Target: a bacterial transcription elongation factor GreA/GreB C-terminal domain-containing protein, MSPESKEKYLKELDLEIIRSEESLASSEEARNRSDSPMTSRYDTMREIYAQESNVKRDLLDAAKAFKIFIKDTTPNSEISEGAEFDAELWDADEKIKGAIFAPFSIKLPGVQVITSKSPLGEAVKGLSAGRVFTYRVGEKTMAGIINDVK
Binder: the starting nanobody, QVQLVESGGGLVQAGDSLRLACAASGIIDRIIFMGWFRQAPGKEREYIARIDRNGRNTYYADSVKGRYTISRDNAKNTAYLQMNSLKPEDTANYYCAAIVLEDPSNPKNLRAYWGQGTQVTVSS

This is the structural model for those sequences.
Amino acid sequence: MSPESKEKYLKELDLEIIRSEESLASSEEARNRSDSPMTSRYDTMREIYAQESNVKRDLLDAAKAFKIFIKDTTPNSEISEGAEFDAELWDADEKIKGAIFAPFSIKLPGVQVITSKSPLGEAVKGLSAGRVFTYRVGEKTMAGIINDVK
Amino acid sequence: QVQLVESGGGLVQAGDSLRLACAASGIIDRIIFMGWFRQAPGKEREYIARIDRNGRNTYYADSVKGRYTISRDNAKNTAYLQMNSLKPEDTANYYCAAIVLEDPSNPKNLRAYWGQGTQVTVSS
């Protein structure tokens, strides 16, 4: 991806990591305060806090892994792993702005990933700005255009 | 090369109907889709309708669904957009597009060809 996009995502990811670390620390402190020697291990409050901590830890781990992926990207003129691109999906009446082409799906706030193995991902792989594409969803053939690649 | 010529635009009153036509010429055997876009002043273009080569698969944007019908006549290589119950908000330049497979040996070698557009103006 472009140096400008890389800097933007790394800054946003650093902030998300800090927030997630603070949120996880607070959740673990709340769980520890609810945990006493006389408390049953099946206590509903203790289990709720444990589940909350696990979700927050998974989000933190995802953000750290994605930061490593972003750091290794280089500028692109064609859609390849680590490229950021804009597109129009005409049959979906949708514009994609700043999607990241990656070999994996990830759930992070403010990040849109198009996986290389999806029908859309296979169709756009290797395309440059100005190229049109088609892909299939069931029996429907969908169409679009690449507006930019960076 | 593909050339597209639109016709049928004009000035009409709210509630009226219009039929737009898009005649394709040139290397038309490689057209896989024909479709319609519109653009009002100061707005982004809107993809409004599409029909595939065999006429089996159609698409309509929610803004026109139920009022517009796309069809094609393969003998004339022409796509039609029947627009009914027209509203002032339908006022726009209407563009025909064709998606063409430029090289049959490479299914990713697609190109869009555009018409010059035809103005539709709907007065209240």
Every pose, contact and verdict on binding below was computed by a structure prediction model; no assay was run.

## Variant 1: Phe33Leu

Residue 33 lies in CDR1 of the binder. The edit replaced its phenylalanine with leucine, a smaller side chain that is greasy but not aromatic. No trustworthy contact could be assigned to Phe33, because the model had not settled on a pose for the starting design.

Binding after Phe33Leu was predicted to be about the same, so Phe33 stayed. Leu33 had no dependable placement either, and the contacts therefore offered no explanation.

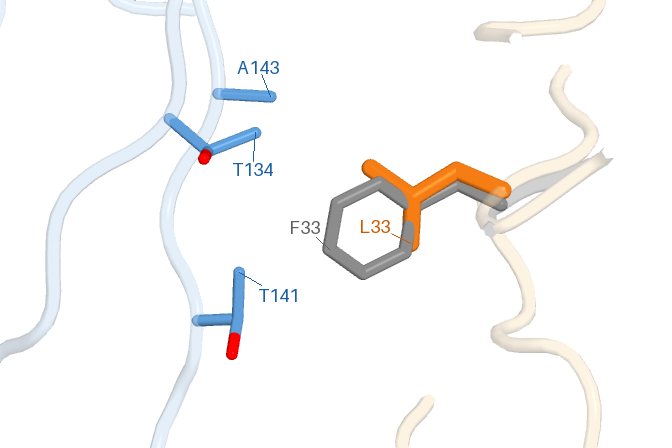
Close-up of Phe33Leu, with the old side chain in gray, the new one in orange and target residues Thr134, Thr141 and Ala143 in blue. Dashes in these pictures mark polar contacts in a single prediction; the text counts only contacts that most of the models share.

## Variant 2: Phe33Trp

The same CDR1 position was edited again, this time from phenylalanine to tryptophan, a larger aromatic. Phe33 still had no reliable contact to compare against.

Predicted affinity, Phe33Trp: an improvement over the working design. Trp33 was carried forward. In the new model it packed against the target's Ala143. The likely reason is size, since tryptophan has more nonpolar surface to bury than phenylalanine or leucine.

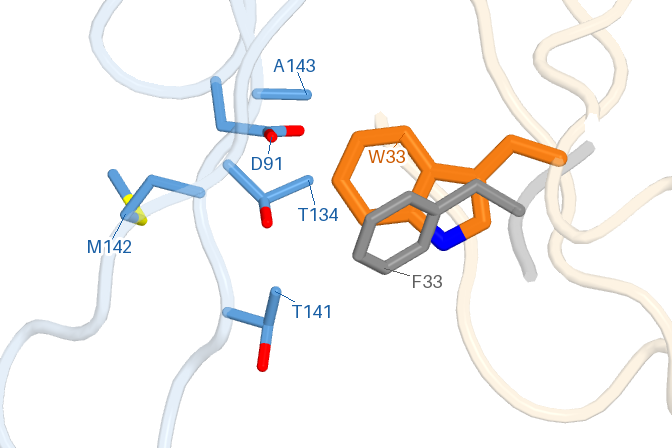
Close-up of Phe33Trp with target residues Asp91, Thr134, Thr141, Met142 and Ala143.

## Variant 3: Ala112Arg

Residue 112 is in CDR3. The edit exchanged a small alanine for a long, positively charged arginine. Ala112 had made only slight contact with the target's Val132.

Set against the working design, the Ala112Arg variant was predicted to be inferior, and Ala112 was kept. Arg112 had no confident placement on the target. A plausible reason is that a bulky, charged side chain fits poorly where a methyl group had sat near a valine.

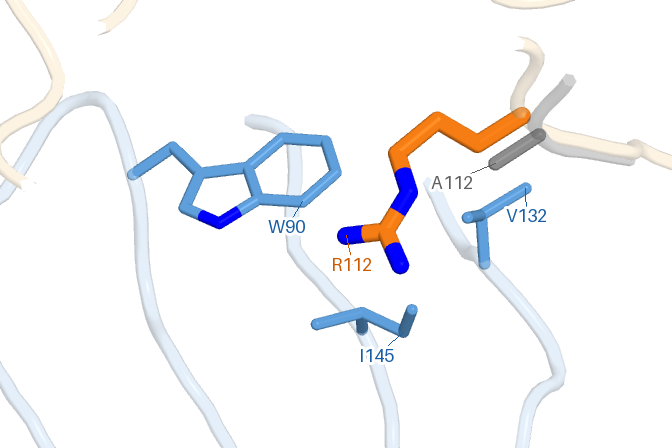
Close-up of Ala112Arg with target residues Trp90, Val132 and Ile145.

## Variant 4: Asn109Ser

This edit, also in CDR3, turned asparagine into serine, which is smaller but still polar. Asn109 had grazed the target's Arg131.

The binder bearing Asn109Ser was predicted to engage the target far more tightly than the working design did, and Ser109 was carried forward. The serine itself touched Arg131 as lightly as the asparagine had. The changes came elsewhere: binder Trp33 now packed on target Thr134, Lys108 on Leu127, and Glu102 formed a salt bridge with Arg131. Three older contacts disappeared, those of binder Glu44 with Lys95, Leu110 with Phe133 and Trp114 with Trp90. The new charge pair may have helped, but the contacts at 109 do not account for so large a gain.

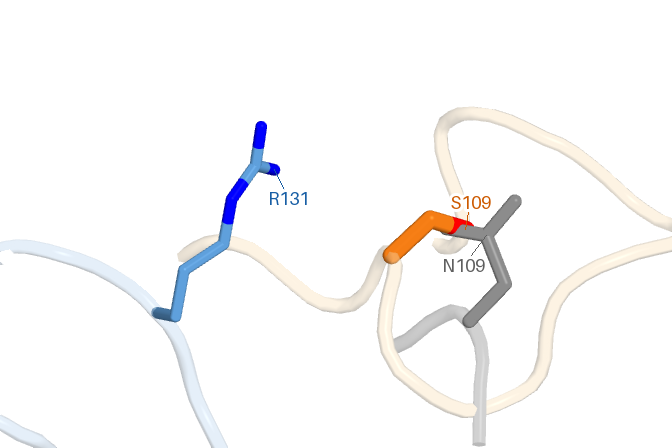
Close-up of Asn109Ser with target residue Arg131.

## Variant 5: Leu110Phe

Leu110, in CDR3, packed on the target's Val132 and shared a backbone-to-backbone hydrogen bond with it. The edit put a larger, aromatic phenylalanine there.

Binding after Leu110Phe was predicted to be far weaker, and Leu110 stayed. Phe110 packed on Val132 and Thr134, but the backbone hydrogen bond was gone, as was the salt bridge between binder Glu102 and target Arg131. Trp33 left Thr134 for Trp90, while Tyr47 and Tyr59 gained contacts with Asp91. The lost polar pairings probably outweighed the extra packing.

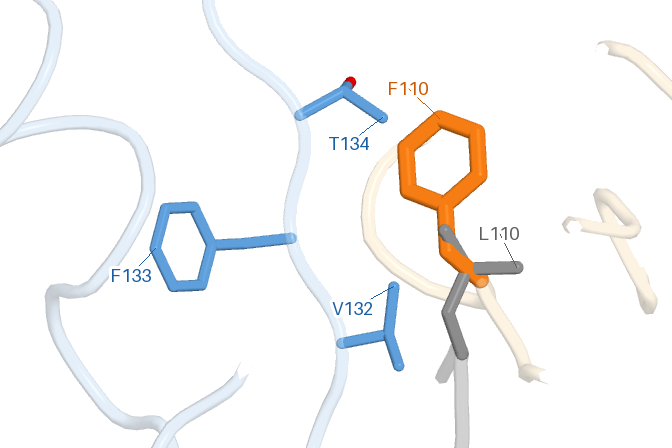
Close-up of Leu110Phe with target residues Val132, Phe133 and Thr134.

## Variant 6: Leu110Val

The edit at 110 was now to valine, shorter than leucine but equally nonpolar. Leu110 still had its packing and its backbone hydrogen bond, both with target Val132.

Predicted affinity, Leu110Val: a decline from the working design, which kept its leucine. The whole pose shifted. Val110 packed on Val132 and Phe133 without the backbone hydrogen bond, and Ile99 lost its packing on Trp90 and Val132. A salt bridge from binder Glu44 to Lys95 and a hydrogen bond from Tyr47 to Asp91 appeared, seemingly too little to compensate.

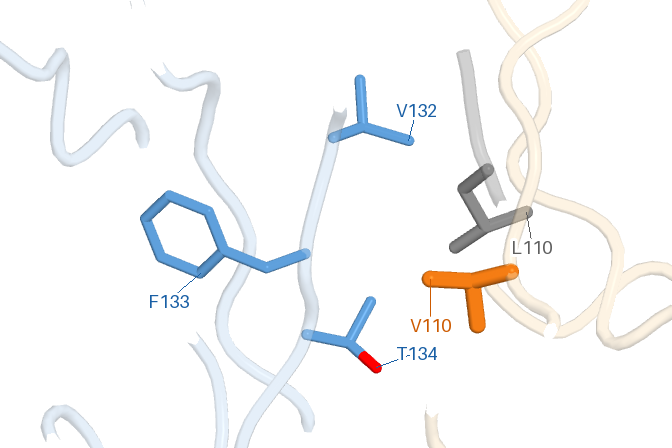
Close-up of Leu110Val with target residues Val132, Phe133 and Thr134.

## Variant 7: Ile99Val

Ile99, in CDR3, packed on the target's Trp90 and Val132. Valine is the same kind of side chain with one carbon fewer.

Set against the working design, the Ile99Val variant was predicted to be roughly indistinguishable, and Ile99 remained. Val99 kept its packing on Val132 but not on Trp90. The Trp90 contact therefore probably contributed little.

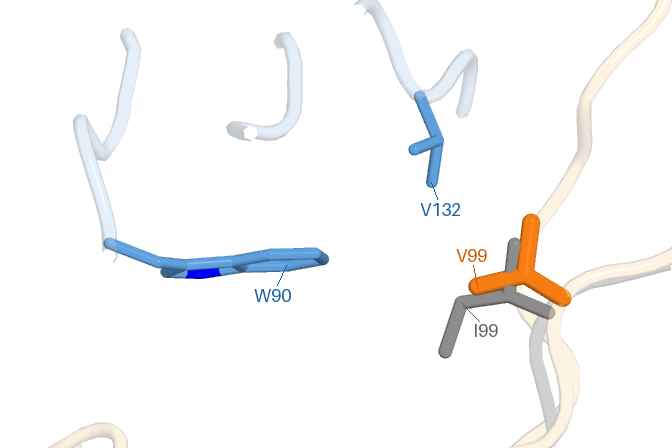
Close-up of Ile99Val with target residues Trp90 and Val132.

## Variant 8: Asp29Leu + Arg56Ser

Two edits came together: a negative aspartate in CDR1 became a greasy leucine, and a positive arginine in CDR2 became a small, neutral serine. Neither original residue held a steady contact with the target.

The binder bearing Asp29Leu + Arg56Ser was predicted to engage the target less tightly than the working design did, so both edits were dropped. Leu29 and Ser56 made no steady contact either. Elsewhere, the salt bridge between binder Glu102 and target Arg131 was lost, and Trp33 moved from Thr134 to Trp90 and Asp91. Binder Glu44 gained a salt bridge with Lys95. Any effect of the edits must have been indirect, and the contacts do not show its route or which edit mattered.

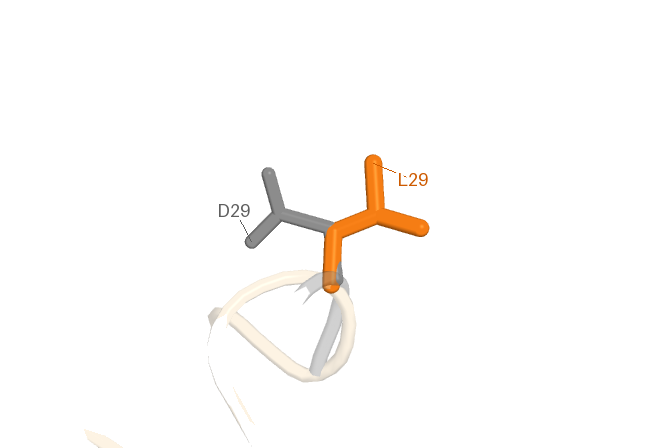
Close-up of Asp29Leu, with the old binder laid onto the new pose and no target residue close enough to be drawn.

## Variant 9: Tyr59Val + Arg111Phe

Tyr59, in CDR2, lightly touched the target's Asp91 and Thr141; it became valine. Arg111, in CDR3, brushed Gly130, Arg131 and Val132; it became phenylalanine.

Binding after Tyr59Val + Arg111Phe was predicted to be stronger, and both edits were carried forward. Phe111 packed firmly on Gly130 and Arg131, while Val59 only grazed Asp91. The backbone of Ser109 gained a hydrogen bond to Arg131, and Trp114 packed on Ile145; Ile99 lost Trp90. Removing a positive charge beside the target's own arginine is one likely benefit, though the pair was not separated.

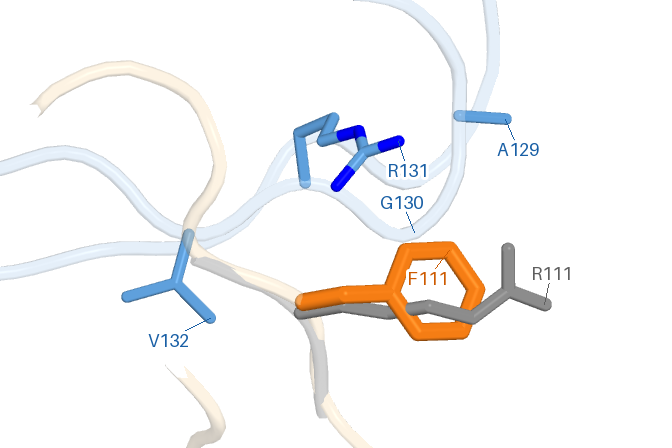
Close-up of Arg111Phe with target residues Ala129, Gly130, Arg131 and Val132.

## Variant 10: Glu102Ile + Ala112Tyr

Both edits fell in CDR3. Glu102, which held a salt bridge with target Arg131, became a nonpolar isoleucine. Ala112, which now shared a backbone-to-backbone hydrogen bond with Gly130, became a bulky tyrosine.

Predicted affinity, Glu102Ile + Ala112Tyr: a large decline from the working design, which was left unchanged. Neither new residue had a trustworthy placement. Isoleucine cannot form a salt bridge and tyrosine is far larger than alanine, so either edit could be responsible.

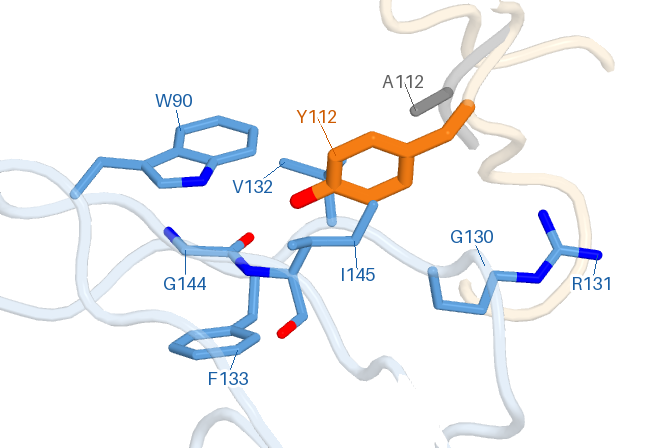
Close-up of Ala112Tyr, with the variant laid onto the earlier design's pose, and target residues Trp90, Gly130, Arg131, Val132, Phe133, Gly144 and Ile145.

## Variant 11: Arg50Leu + Leu110Tyr

Arg50, in CDR2, formed a salt bridge with the target's Asp91; it became an uncharged leucine. Leu110, paired with and packed on Val132, became tyrosine.

Set against the working design, the Arg50Leu + Leu110Tyr variant was predicted to be far inferior, and neither edit was kept. Tyr110 retained both of the old contacts with Val132. Leu50 packed on Trp90 instead of pairing with Asp91, and Trp33 lost Thr134. The missing salt bridge is the clearest suspect, although the two edits were not tested apart.

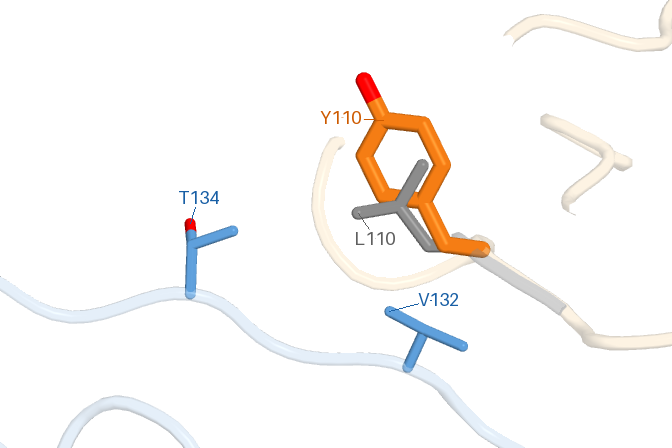
Close-up of Leu110Tyr with target residues Val132 and Thr134.

## Variant 12: Leu110Pro

Here Leu110, with the same packing and backbone hydrogen bond at Val132, was replaced by proline alone.

The binder bearing Leu110Pro was predicted to engage the target far less tightly than the working design did, and Leu110 stayed. The pose shifted. Pro110 packed on Val132, Phe133 and Thr134, but the backbone hydrogen bond was lost. Proline is poorly suited to backbone hydrogen bonding, which probably explains part of the drop.

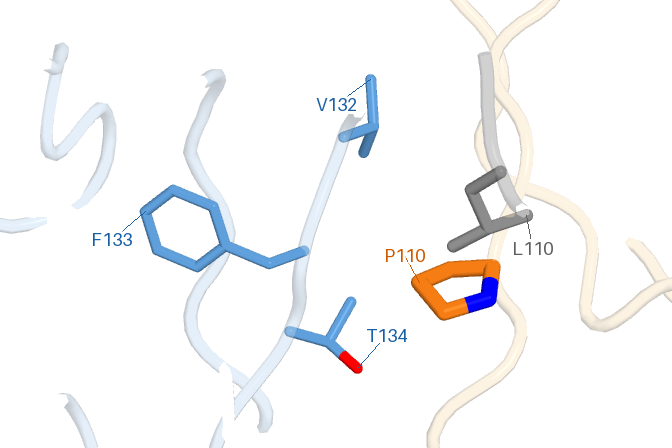
Close-up of Leu110Pro with target residues Val132, Phe133 and Thr134.

## Variant 13: Ala112Tyr

This variant carried the tyrosine at 112 by itself, with Glu102 intact. Ala112 had its backbone hydrogen bond with the target's Gly130.

Binding after Ala112Tyr was predicted to be far weaker, and alanine was retained. Tyr112 had no reliable pose. The edit was thus enough for a large loss without any change at 102, probably because of its bulk.

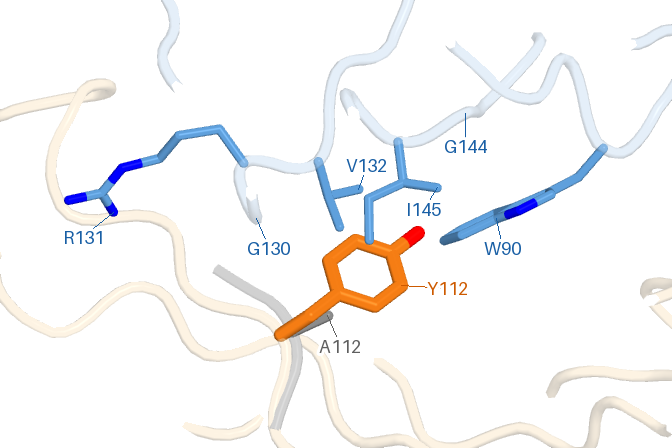
Close-up of Ala112Tyr, with the variant laid onto the earlier design's pose, and target residues Trp90, Gly130, Arg131, Val132, Gly144 and Ile145.

## Variant 14: Leu110Phe

Phenylalanine was tried at 110 again, now beside Phe111 and with Val59 in CDR2. Leu110 still packed on and paired with target Val132.

Predicted affinity, Leu110Phe: no clear departure from the working design, which kept leucine. This time Phe110 preserved both the packing and the backbone hydrogen bond. Ile99 regained Trp90 and Trp33 lost Thr134. Keeping the backbone pairing may be why phenylalanine was tolerated here.

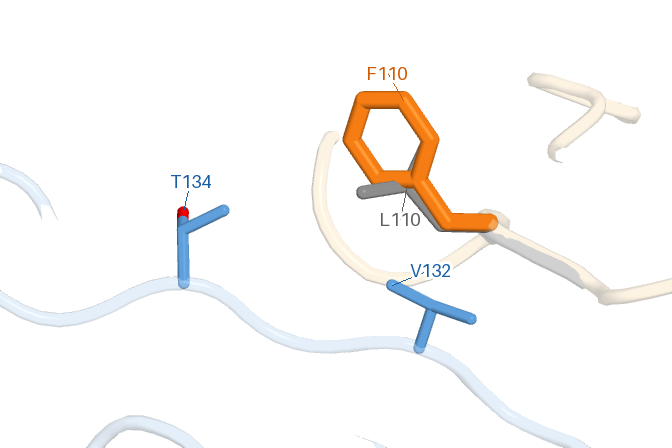
Close-up of Leu110Phe with target residues Val132 and Thr134.

## Variant 15: Phe111Ile

Phe111 packed on the target's Gly130 and Arg131. The edit substituted isoleucine, nonpolar but not aromatic.

Set against the working design, the Phe111Ile variant was predicted to be about equal, and Phe111 stayed. Ile111 packed on Arg131 only; Ala112 lost its hydrogen bond with Gly130, and Trp114 its packing on Ile145. An uncharged, greasy side chain seems to suffice, aromatic or not.

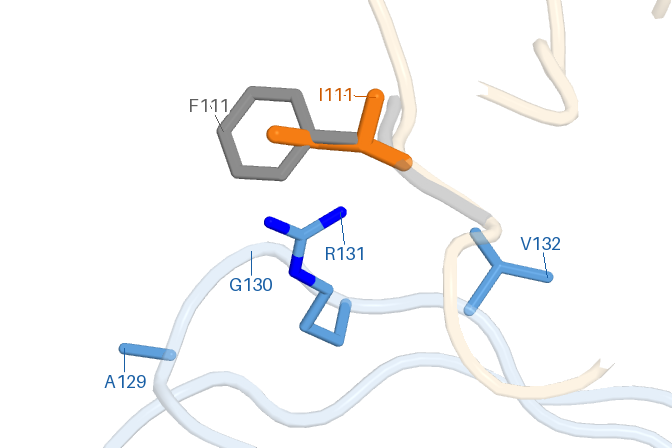
Close-up of Phe111Ile with target residues Ala129, Gly130, Arg131 and Val132.

## Variant 16: Arg50Lys + Leu110Phe

Arg50, in its salt bridge with target Asp91, became lysine, which is also positive. Leu110, packed on and paired with Val132, became phenylalanine.

The binder bearing Arg50Lys + Leu110Phe was predicted to engage the target far less tightly than the working design did, and neither edit was adopted. Lys50 kept the salt bridge, and Phe110 kept its backbone bond. Lost were the packing of Lys108 on Ala123 and the backbone hydrogen bonds of Ser109 to Arg131 and Ala112 to Gly130. Because Leu110Phe alone had been about neutral, suspicion falls on the lysine or on the combination.

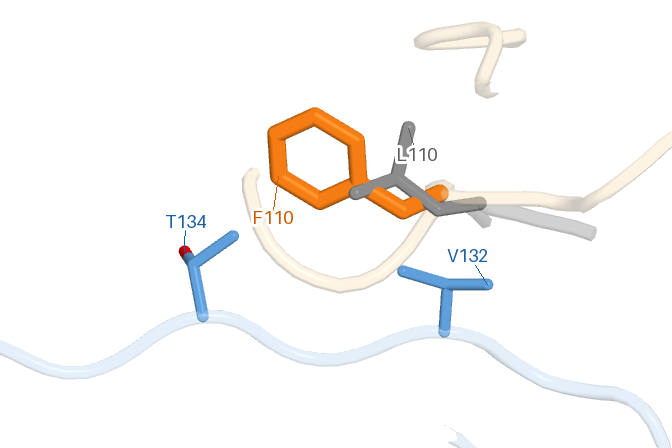
Close-up of Leu110Phe with target residues Val132 and Thr134.

## Where the design ended

The best design overall was the one from variant 9, carrying Phe33Trp, Asn109Ser, Tyr59Val and Arg111Phe. It was predicted to bind far better than the start, in a confident pose: QVQLVESGGGLVQAGDSLRLACAASGIIDRIIWMGWFRQAPGKEREYIARIDRNGRNTVYADSVKGRYTISRDNAKNTAYLQMNSLKPEDTANYYCAAIVLEDPSNPKSLFAYWGQGTQVTVSS

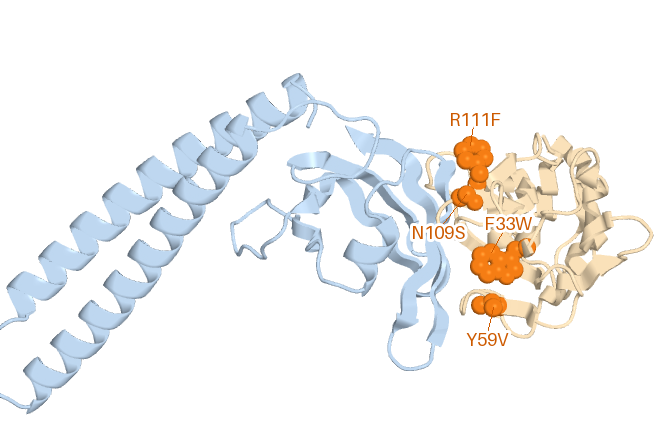
The whole final complex, with the target in pale blue, the binder in pale orange and the side chains that differ from the start as orange spheres.

## What this target wants from a binder

The predictions favor a CDR3 that lies along target residues Gly130 to Val132. Position 110 needs a nonpolar side chain that keeps its backbone bond to Val132. Leucine was the safest; valine and proline lost ground, and phenylalanine's result depended on its surroundings. Position 112 should stay small, since arginine and tyrosine both did worse. Position 111 suits a greasy residue, and either phenylalanine or isoleucine served. Position 99 accepts isoleucine or valine. Serine at 109 was strongly favored over asparagine, for reasons the contacts leave open.

In CDR1, position 33 favors a large aromatic, tryptophan. In CDR2, arginine at 50 looks best for facing Asp91, though both replacements were tested only alongside changes at 110. Glu102 plausibly matters for its charge pair with Arg131, but it was never tested alone. Framework residues Glu44 and Arg45 also form salt bridges, with Lys97 and Glu88, and are sensible to keep.

What to avoid is bulk at 112, proline at 110 and, more tentatively, the loss of Arg50 or the paired change at 29 and 56.